# Mutating a nanobody against an Enterobacterales antibiotic biosynthesis monooxygenase

Target, the monooxygenase: MTHPHGMLFVATNVAAEDEADFNQWYDHEHVAERVAIDGFLSGTRYQALDAERKYLGLYETRSLETFTSADYYAAFTRQTPWSVKNLERMITPVHRVCAITQQHGQGSGSHLAVLTL

Starting nanobody and first reference, numbered sequentially along its chain: QVQLQESGGGLVQAGGSLRLSCAKSGRIYRIPSTGWFRQAPGKEREFVAAIAWEVDVTNYADSVKGRFTILRDKGMNTAYLQMNSLEPEDTAVYYCAALGYDSDRNIRQVFWGQGTQVTVSS

Predicted complex (target, then binder):
């Protein structure tokens, strides 16, 4: 019955020689493309200080139904050549579709800690 | 390469039922979502239903809510579309779609089946 916000969690490594273009692509095209999908509310990138995968993208969505929507499917059907190149560069990426079941506090910071219980 | 195979289409009278199947083969790893789309003559392909496997969340087009149910077989990597109370307006080619990774490209993308015809006579 509840309609919690959703989250798309994408973590990956890339080869060192690819990092410059990967980060340009992610920062200047890809986040904006994902946030433009109907139902996406925000997108934020993080670079690991200490984690198995160096790069993390977090997107919040209006609900979990965003991930079963026509617009979501369309976004993966029509991808730019720059996106195709950089997606292929991902090494052992992890994708998770999550529900945000609890949220406490206000504001935001510059650092993120991720704990798996 | 990844292949999706639909089956279960056919001719049925209004009010009847059909169950479509979508079997996946090839080297797809991590398939977080399966969907069904349809295309009637002269129309664009439209969304019917989808399920996000990790969170078991479904979505249905308004035109099919309460009549269609997306089902899965966890052990067989097969998705189904149970279509009840079929109407002539449901006549279309039905396509299975999967959102996942091709082992050759490591790119998250949509894979499409070949389509199966469903014809609902009045």
């Amino acid at each position: 019955m509840t309609h919690p916000h959703g989250m798309l969690f994408v973590a990956t490594n890339v080869a060192a020689e690819d990092e410059a273009d990967f980060n340009q692509w992610y920062d200047h095209e890809h986040v904006a493309e994902r946030v433009a999908i109907d139902g996406f509310l925000s997108g934020t990138r993080y670079q690991a200080l200490d984690a198995e995968r160096k790069y993390l993208g977090l997107y919040e969505t209006r609900s979990l139904e965003t991930f079963t929507s026509a617009d979501y499917y369309a976004a993966f059907t029509r991808q730019t050549p720059w996106s195709v190149k950089n997606l292929e560069r991902m090494i052992t990426p992890v994708h998770r579709v999550c529900a945000i079941t609890q949220q406490h506090g206000q504001g935001s910071g510059s650092h993120l800690a991720v704990l798996t219980l | 390469q990844v292949q999706l195979q639909e089956s279960g289409g056919g001719l049925v009278q209004a009010g009847g039922s059909l169950r479509l199947s979508c079997a996946k083969s090839g080297r797809i790893y991590r398939i977080p979502s399966t969907g069904w789309f349809r295309q009637a003559p002269g129309k664009e392909r439209e969304f019917v239903a989808a399920i996000a496997w990790e969170v078991d969340v479904t979505n249905y087009a308004d035109s099919v809510k309460g009549r269609f149910t997306i089902l899965r077989d966890k052990g067989m990597n097969t998705a189904y579309l149970q279509m009840n109370s079929l109407e002539p307006e449901d006549t279309a080619v039905y396509y299975c779609a999967a959102l996942g990774y091709d082992s050759d490209r490591n790119i998250r993308q949509v894979f499409w089946g070949q389509g199966t015809q469903v014809t609902v006579s009045s």

All structures and binding outcomes here are computed predictions, with no measurements behind them.

## 1. Val110Tyr

Once Val110Tyr is introduced, the predicted interaction weakens sharply. In the reference, this CDR3 valine rests against the target's helical Tyr73 and Phe76. The variant yields no reliable bound structure, perhaps because another aromatic ring cannot fit beside those two.

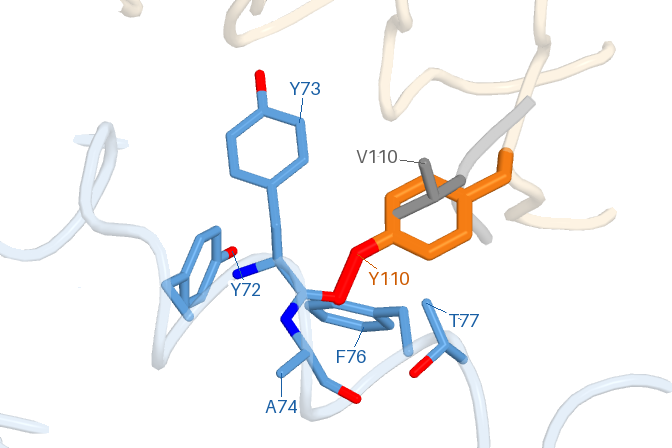
Val110Tyr near target Tyr73, Phe76 and Thr77, with the old side chain gray, the new one orange and target residues blue. Each close-up shows one of several predicted models, with close polar atoms joined by dashes; the text counts only contacts that most of the models share.

## 2. Asn59Phe

With Asn59Phe applied, predicted binding is greatly reduced. This CDR2 asparagine lies against target Thr68 and hydrogen-bonds to its backbone. Phenylalanine is bulkier and cannot make that bond, and the model finds no convincing placement for the variant.

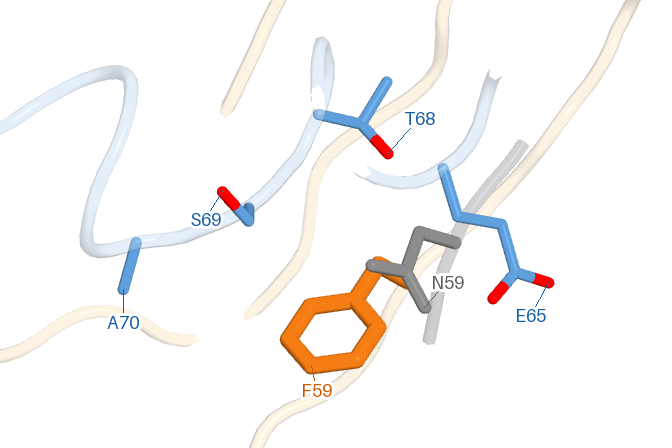
Asn59Phe beside target Glu65, Thr68, Ser69 and Ala70.

## 3. Ser33Thr

Ser33Thr makes the modelled binder stick much less tightly. The CDR1 serine's hydrogen bond to target Tyr73 gives way to simple packing, while binder Asn106 gains contact with target Pro93. Threonine also has a hydroxyl, but its extra methyl may turn that group away from its partner.

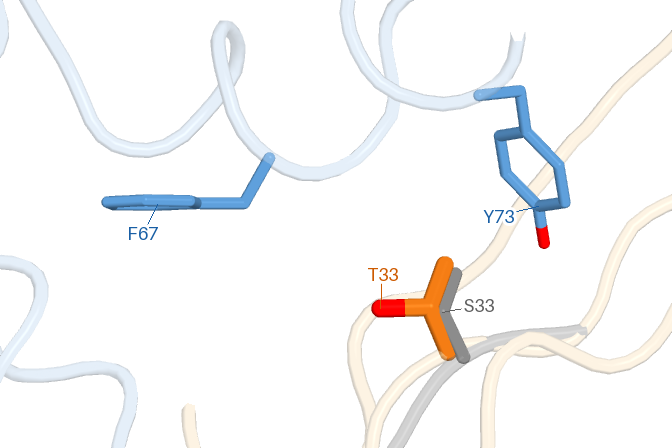
Ser33Thr with target Phe67 and Tyr73.

## 4. Leu99Val

Given Leu99Val, the model expects diminished binding. Both side chains at this CDR3 position touch target Tyr72, Tyr73 and Phe76. The variant even adds hydrogen bonds from binder Ser33 and a contact from binder Asn106, so the contacts do not explain the loss. The shorter valine may fill the aromatic cluster less completely.

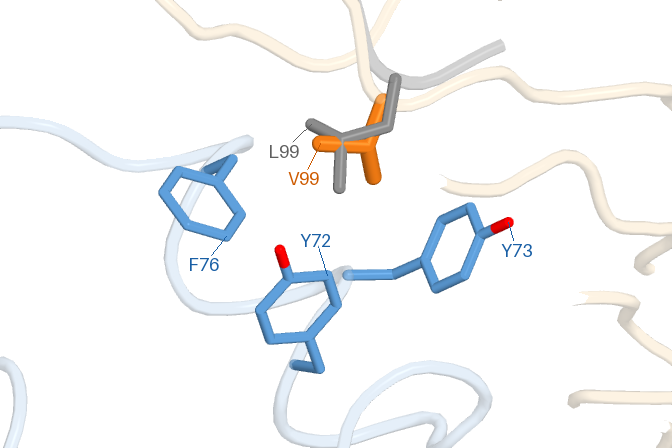
Leu99Val among target Tyr72, Tyr73 and Phe76.

## 5. Asn59Tyr

Asn59Tyr makes for a far worse predicted binder. No dependable complex emerges to show what replaces asparagine's contacts with target Thr68. Tyrosine can hydrogen-bond yet fares like phenylalanine, which points toward ring size as a problem.

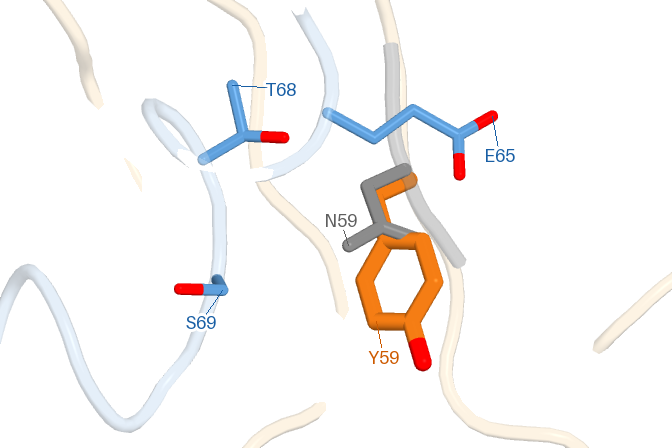
Asn59Tyr next to target Glu65, Thr68 and Ser69.

## 6. Ile51Asn

Ile51Asn is predicted to be roughly binding-neutral. Either side chain at this CDR2 position only grazes target Thr68. Elsewhere, binder residues Val110 and Trp112 gain hydrogen bonds to target Phe76 and Thr77 respectively, while binder Asn59 loses its hold on target Thr68. These changes may offset one another, and the reference stays.

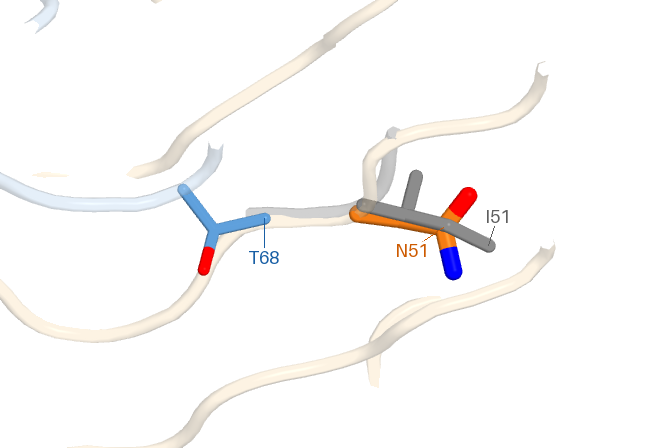
Ile51Asn and target Thr68.

## 7. Asn59Lys

Once Asn59Lys is introduced, the computed interaction weakens severely, and the binder cannot be placed reliably. Flexibility and a positive charge near target Glu65 do not make up for replacing asparagine. Since the Ile51Asn variant loses the bond to target Thr68 without penalty, excess size is the likelier explanation for all three mutations here.

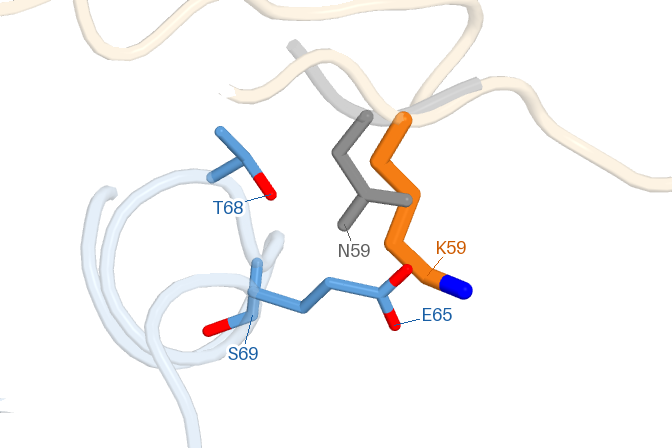
Asn59Lys near target Glu65, Thr68 and Ser69.

## 8. Arg108Leu

With Arg108Leu applied, predicted binding is enhanced, and this variant becomes the reference. In CDR3, leucine gives up arginine's hydrogen bond to target Tyr72 but keeps the packing against target Phe76 and His95 and the backbone bond to target Gln79. Binder Glu54 gains contact with target Val97, while binder Asn59 releases target Thr68. Leucine plausibly covers this aromatic surface without the cost of partly burying a charge.

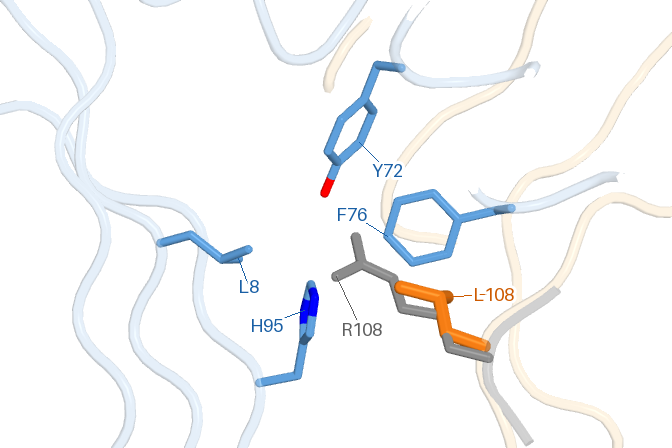
Arg108Leu with target Leu8, Tyr72, Phe76 and His95.

## 9. Leu99Asp

Put simply, Leu99Asp is expected to make the binder stick far less tightly. Leucine nestles among target Tyr72, Tyr73 and Phe76, whereas the aspartate variant has no credible docked structure. A short carboxylate would probably shed water here with little compensation from the rings.

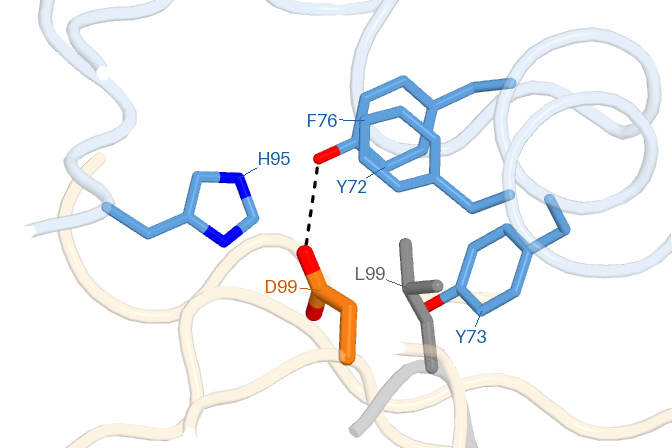
Leu99Asp amid target Tyr72, Tyr73, Phe76 and His95.

## 10. Leu108Met

Given Leu108Met, the model expects essentially unaltered binding, so leucine stays. Methionine preserves the contacts with target Phe76 and His95 and the backbone bond to target Gln79. Binder Ile107 picks up target Val84, and binder Glu54 loses its packing against target Val97. Either flexible, nonpolar side chain seems to suit this site.

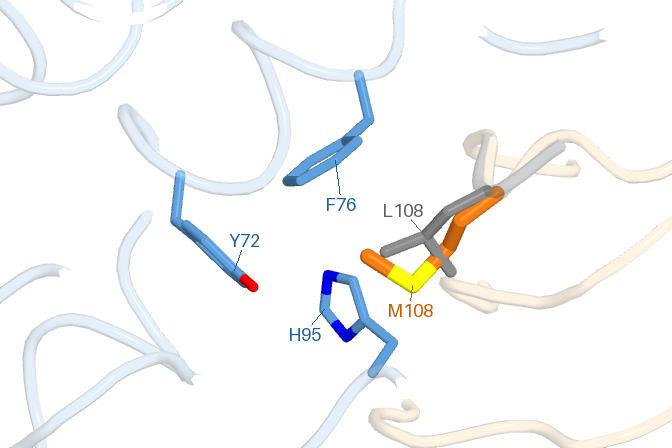
Leu108Met against target Tyr72, Phe76 and His95.

## 11. Ala50Asn

Against the target, Ala50Asn makes for a much worse binder in the model. The CDR2 alanine touches target Thr68 and Tyr73, but asparagine keeps only the latter, and the binder shifts position. Binder Ser33 loses its hydrogen bond to target Tyr73, and binder Arg30 loses one to the backbone of target His95. The larger, polar side chain apparently disturbs a close fit.

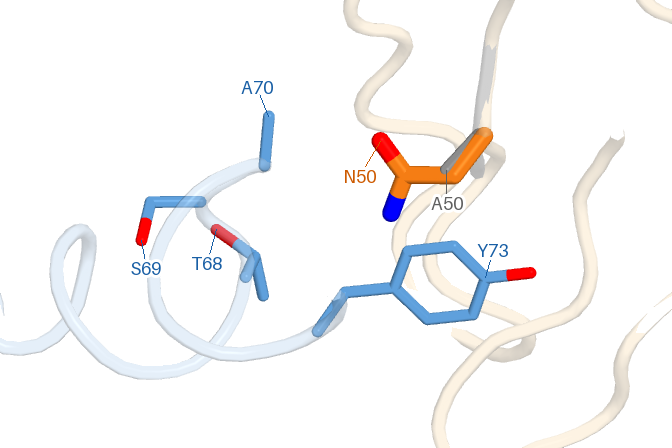
Ala50Asn near target Thr68, Ser69, Ala70 and Tyr73, with the old binder laid onto the new pose.

## 12. Ile51Tyr

For this binder, Ile51Tyr is about neutral in predicted binding and is not retained. Like isoleucine, tyrosine hardly reaches target Thr68, although binder Phe47 and Asn59 regain contact with that residue. Tolerance of both an amide and a large ring suggests that position 51 contributes little directly.

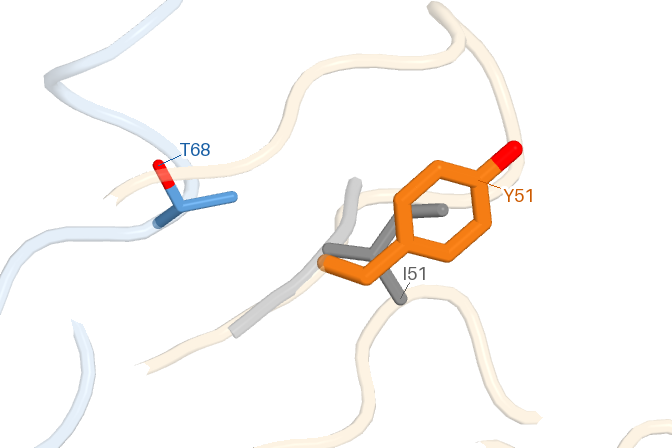
Ile51Tyr alongside target Thr68.

## 13. Val110Ala

Once Val110Ala is introduced, the predicted interaction strengthens, making this variant the reference. Alanine drops valine's contact with target Tyr73, keeps target Phe76 and Thr77, and adds a backbone-to-backbone hydrogen bond with Phe76. Binder Phe37 replaces Phe47 against target Ala70, and binder Asn59 engages target Glu65 and Thr68. Binder Ala50 and Tyr101 lose contact with target Tyr73 and His95 respectively.

A smaller side chain may let the backbones settle closer, consistent with the result for tyrosine. The new backbone bond may not be the whole reason, since it also appears in the neutral Ile51Asn variant.

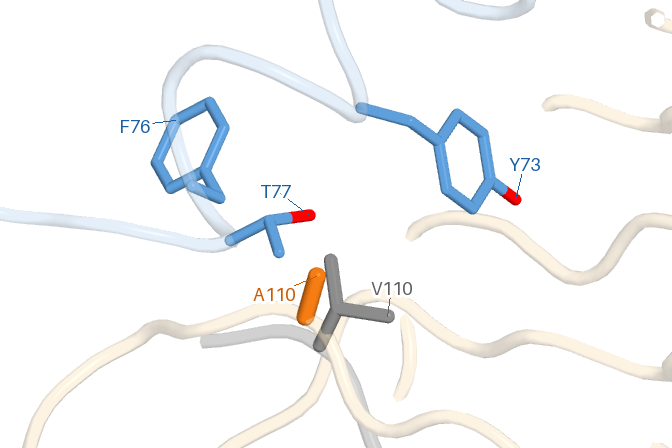
Val110Ala beside target Tyr73, Phe76 and Thr77.

## 14. Arg30Lys

With Arg30Lys applied, binding is presumably maintained, and arginine stays. This CDR1 arginine sits close to the like-charged target Arg96, whereas lysine makes no persistent target contact. That proximity seems to cost little, although this mutation keeps the positive charge and so tests the idea only partly.

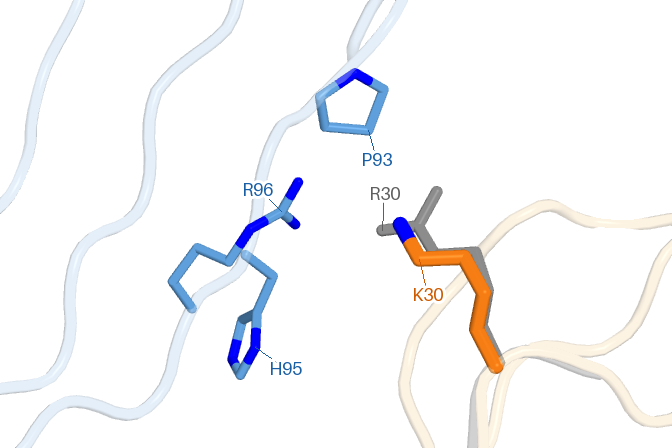
Arg30Lys near target Pro93, His95 and Arg96.

## 15. Ile107Leu

Put simply, Ile107Leu leaves the modelled binder sticking about as before, so the reference stands. This CDR3 position keeps target Leu87 and trades contact with target Glu88 for Val84. Binder Asn106 gains a hydrogen bond to the backbone of target Met90, while binder Trp112 loses contact with target Tyr73. The helical surface seems to accept either isomer.

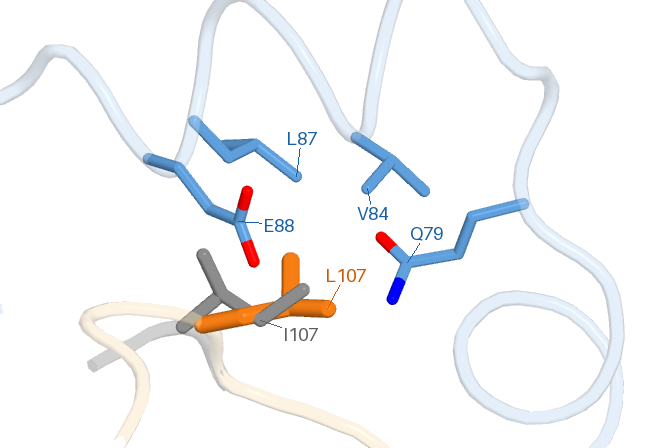
Ile107Leu with target Gln79, Val84, Leu87 and Glu88.

## 16. Leu99Trp

Given Leu99Trp, the model expects greatly diminished binding and produces no trustworthy complex. The indole is probably too large for leucine's space among target Tyr72, Tyr73 and Phe76. Together with valine and aspartate, it suggests that this site selects for both size and hydrophobicity.

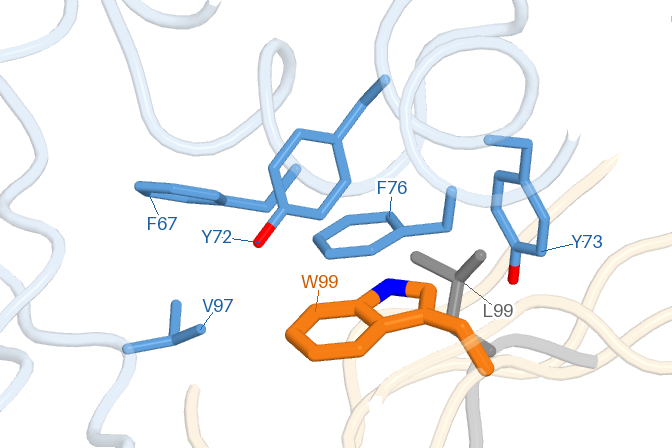
Leu99Trp among target Phe67, Tyr72, Tyr73, Phe76 and Val97.

## Final design and target preferences

The best design carries Arg108Leu and Val110Ala. It is predicted to bind far better than the starting nanobody, with a confidently modelled interface.

Final sequence: QVQLQESGGGLVQAGGSLRLSCAKSGRIYRIPSTGWFRQAPGKEREFVAAIAWEVDVTNYADSVKGRFTILRDKGMNTAYLQMNSLEPEDTAVYYCAALGYDSDRNILQAFWGQGTQVTVSS

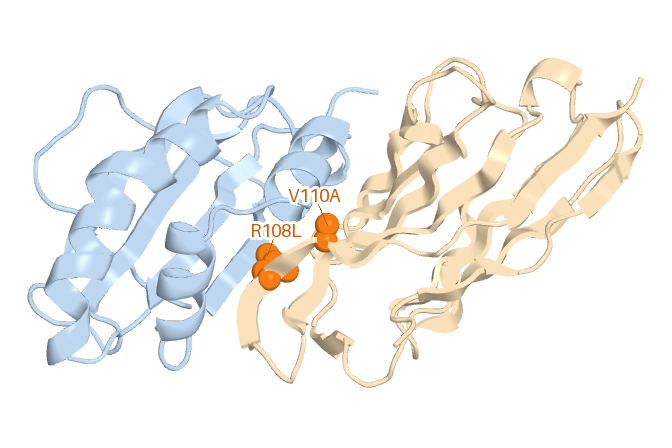
The final complex, with the target pale blue, the binder pale orange and side chains that differ from the start as orange spheres.

The predictions favor a close fit around the target's aromatic Tyr72, Tyr73 and Phe76. On the binder, that means leucine at 99, a nonpolar leucine or methionine at 108, and a small alanine at 110. They also favor serine at 33, hydrogen-bonded to target Tyr73, and compact Ala50 and Asn59 against target Thr68.

Other modelled contacts remain untested by mutation. Binder Thr34, Gly35, Phe37, Ala97 and Trp112 surround target Tyr73, binder Glu54, Val55 and Val57 cover the region of target Leu64 and Val97, and binder Arg105 forms a salt bridge with target Glu88. Binder positions 30, 51 and 107 tolerate the mutations tried.

The predictions disfavor long or aromatic side chains at binder position 59, a ring at 110, branching at 33, a larger polar group at 50, and a shorter, charged or much bulkier replacement for Leu99.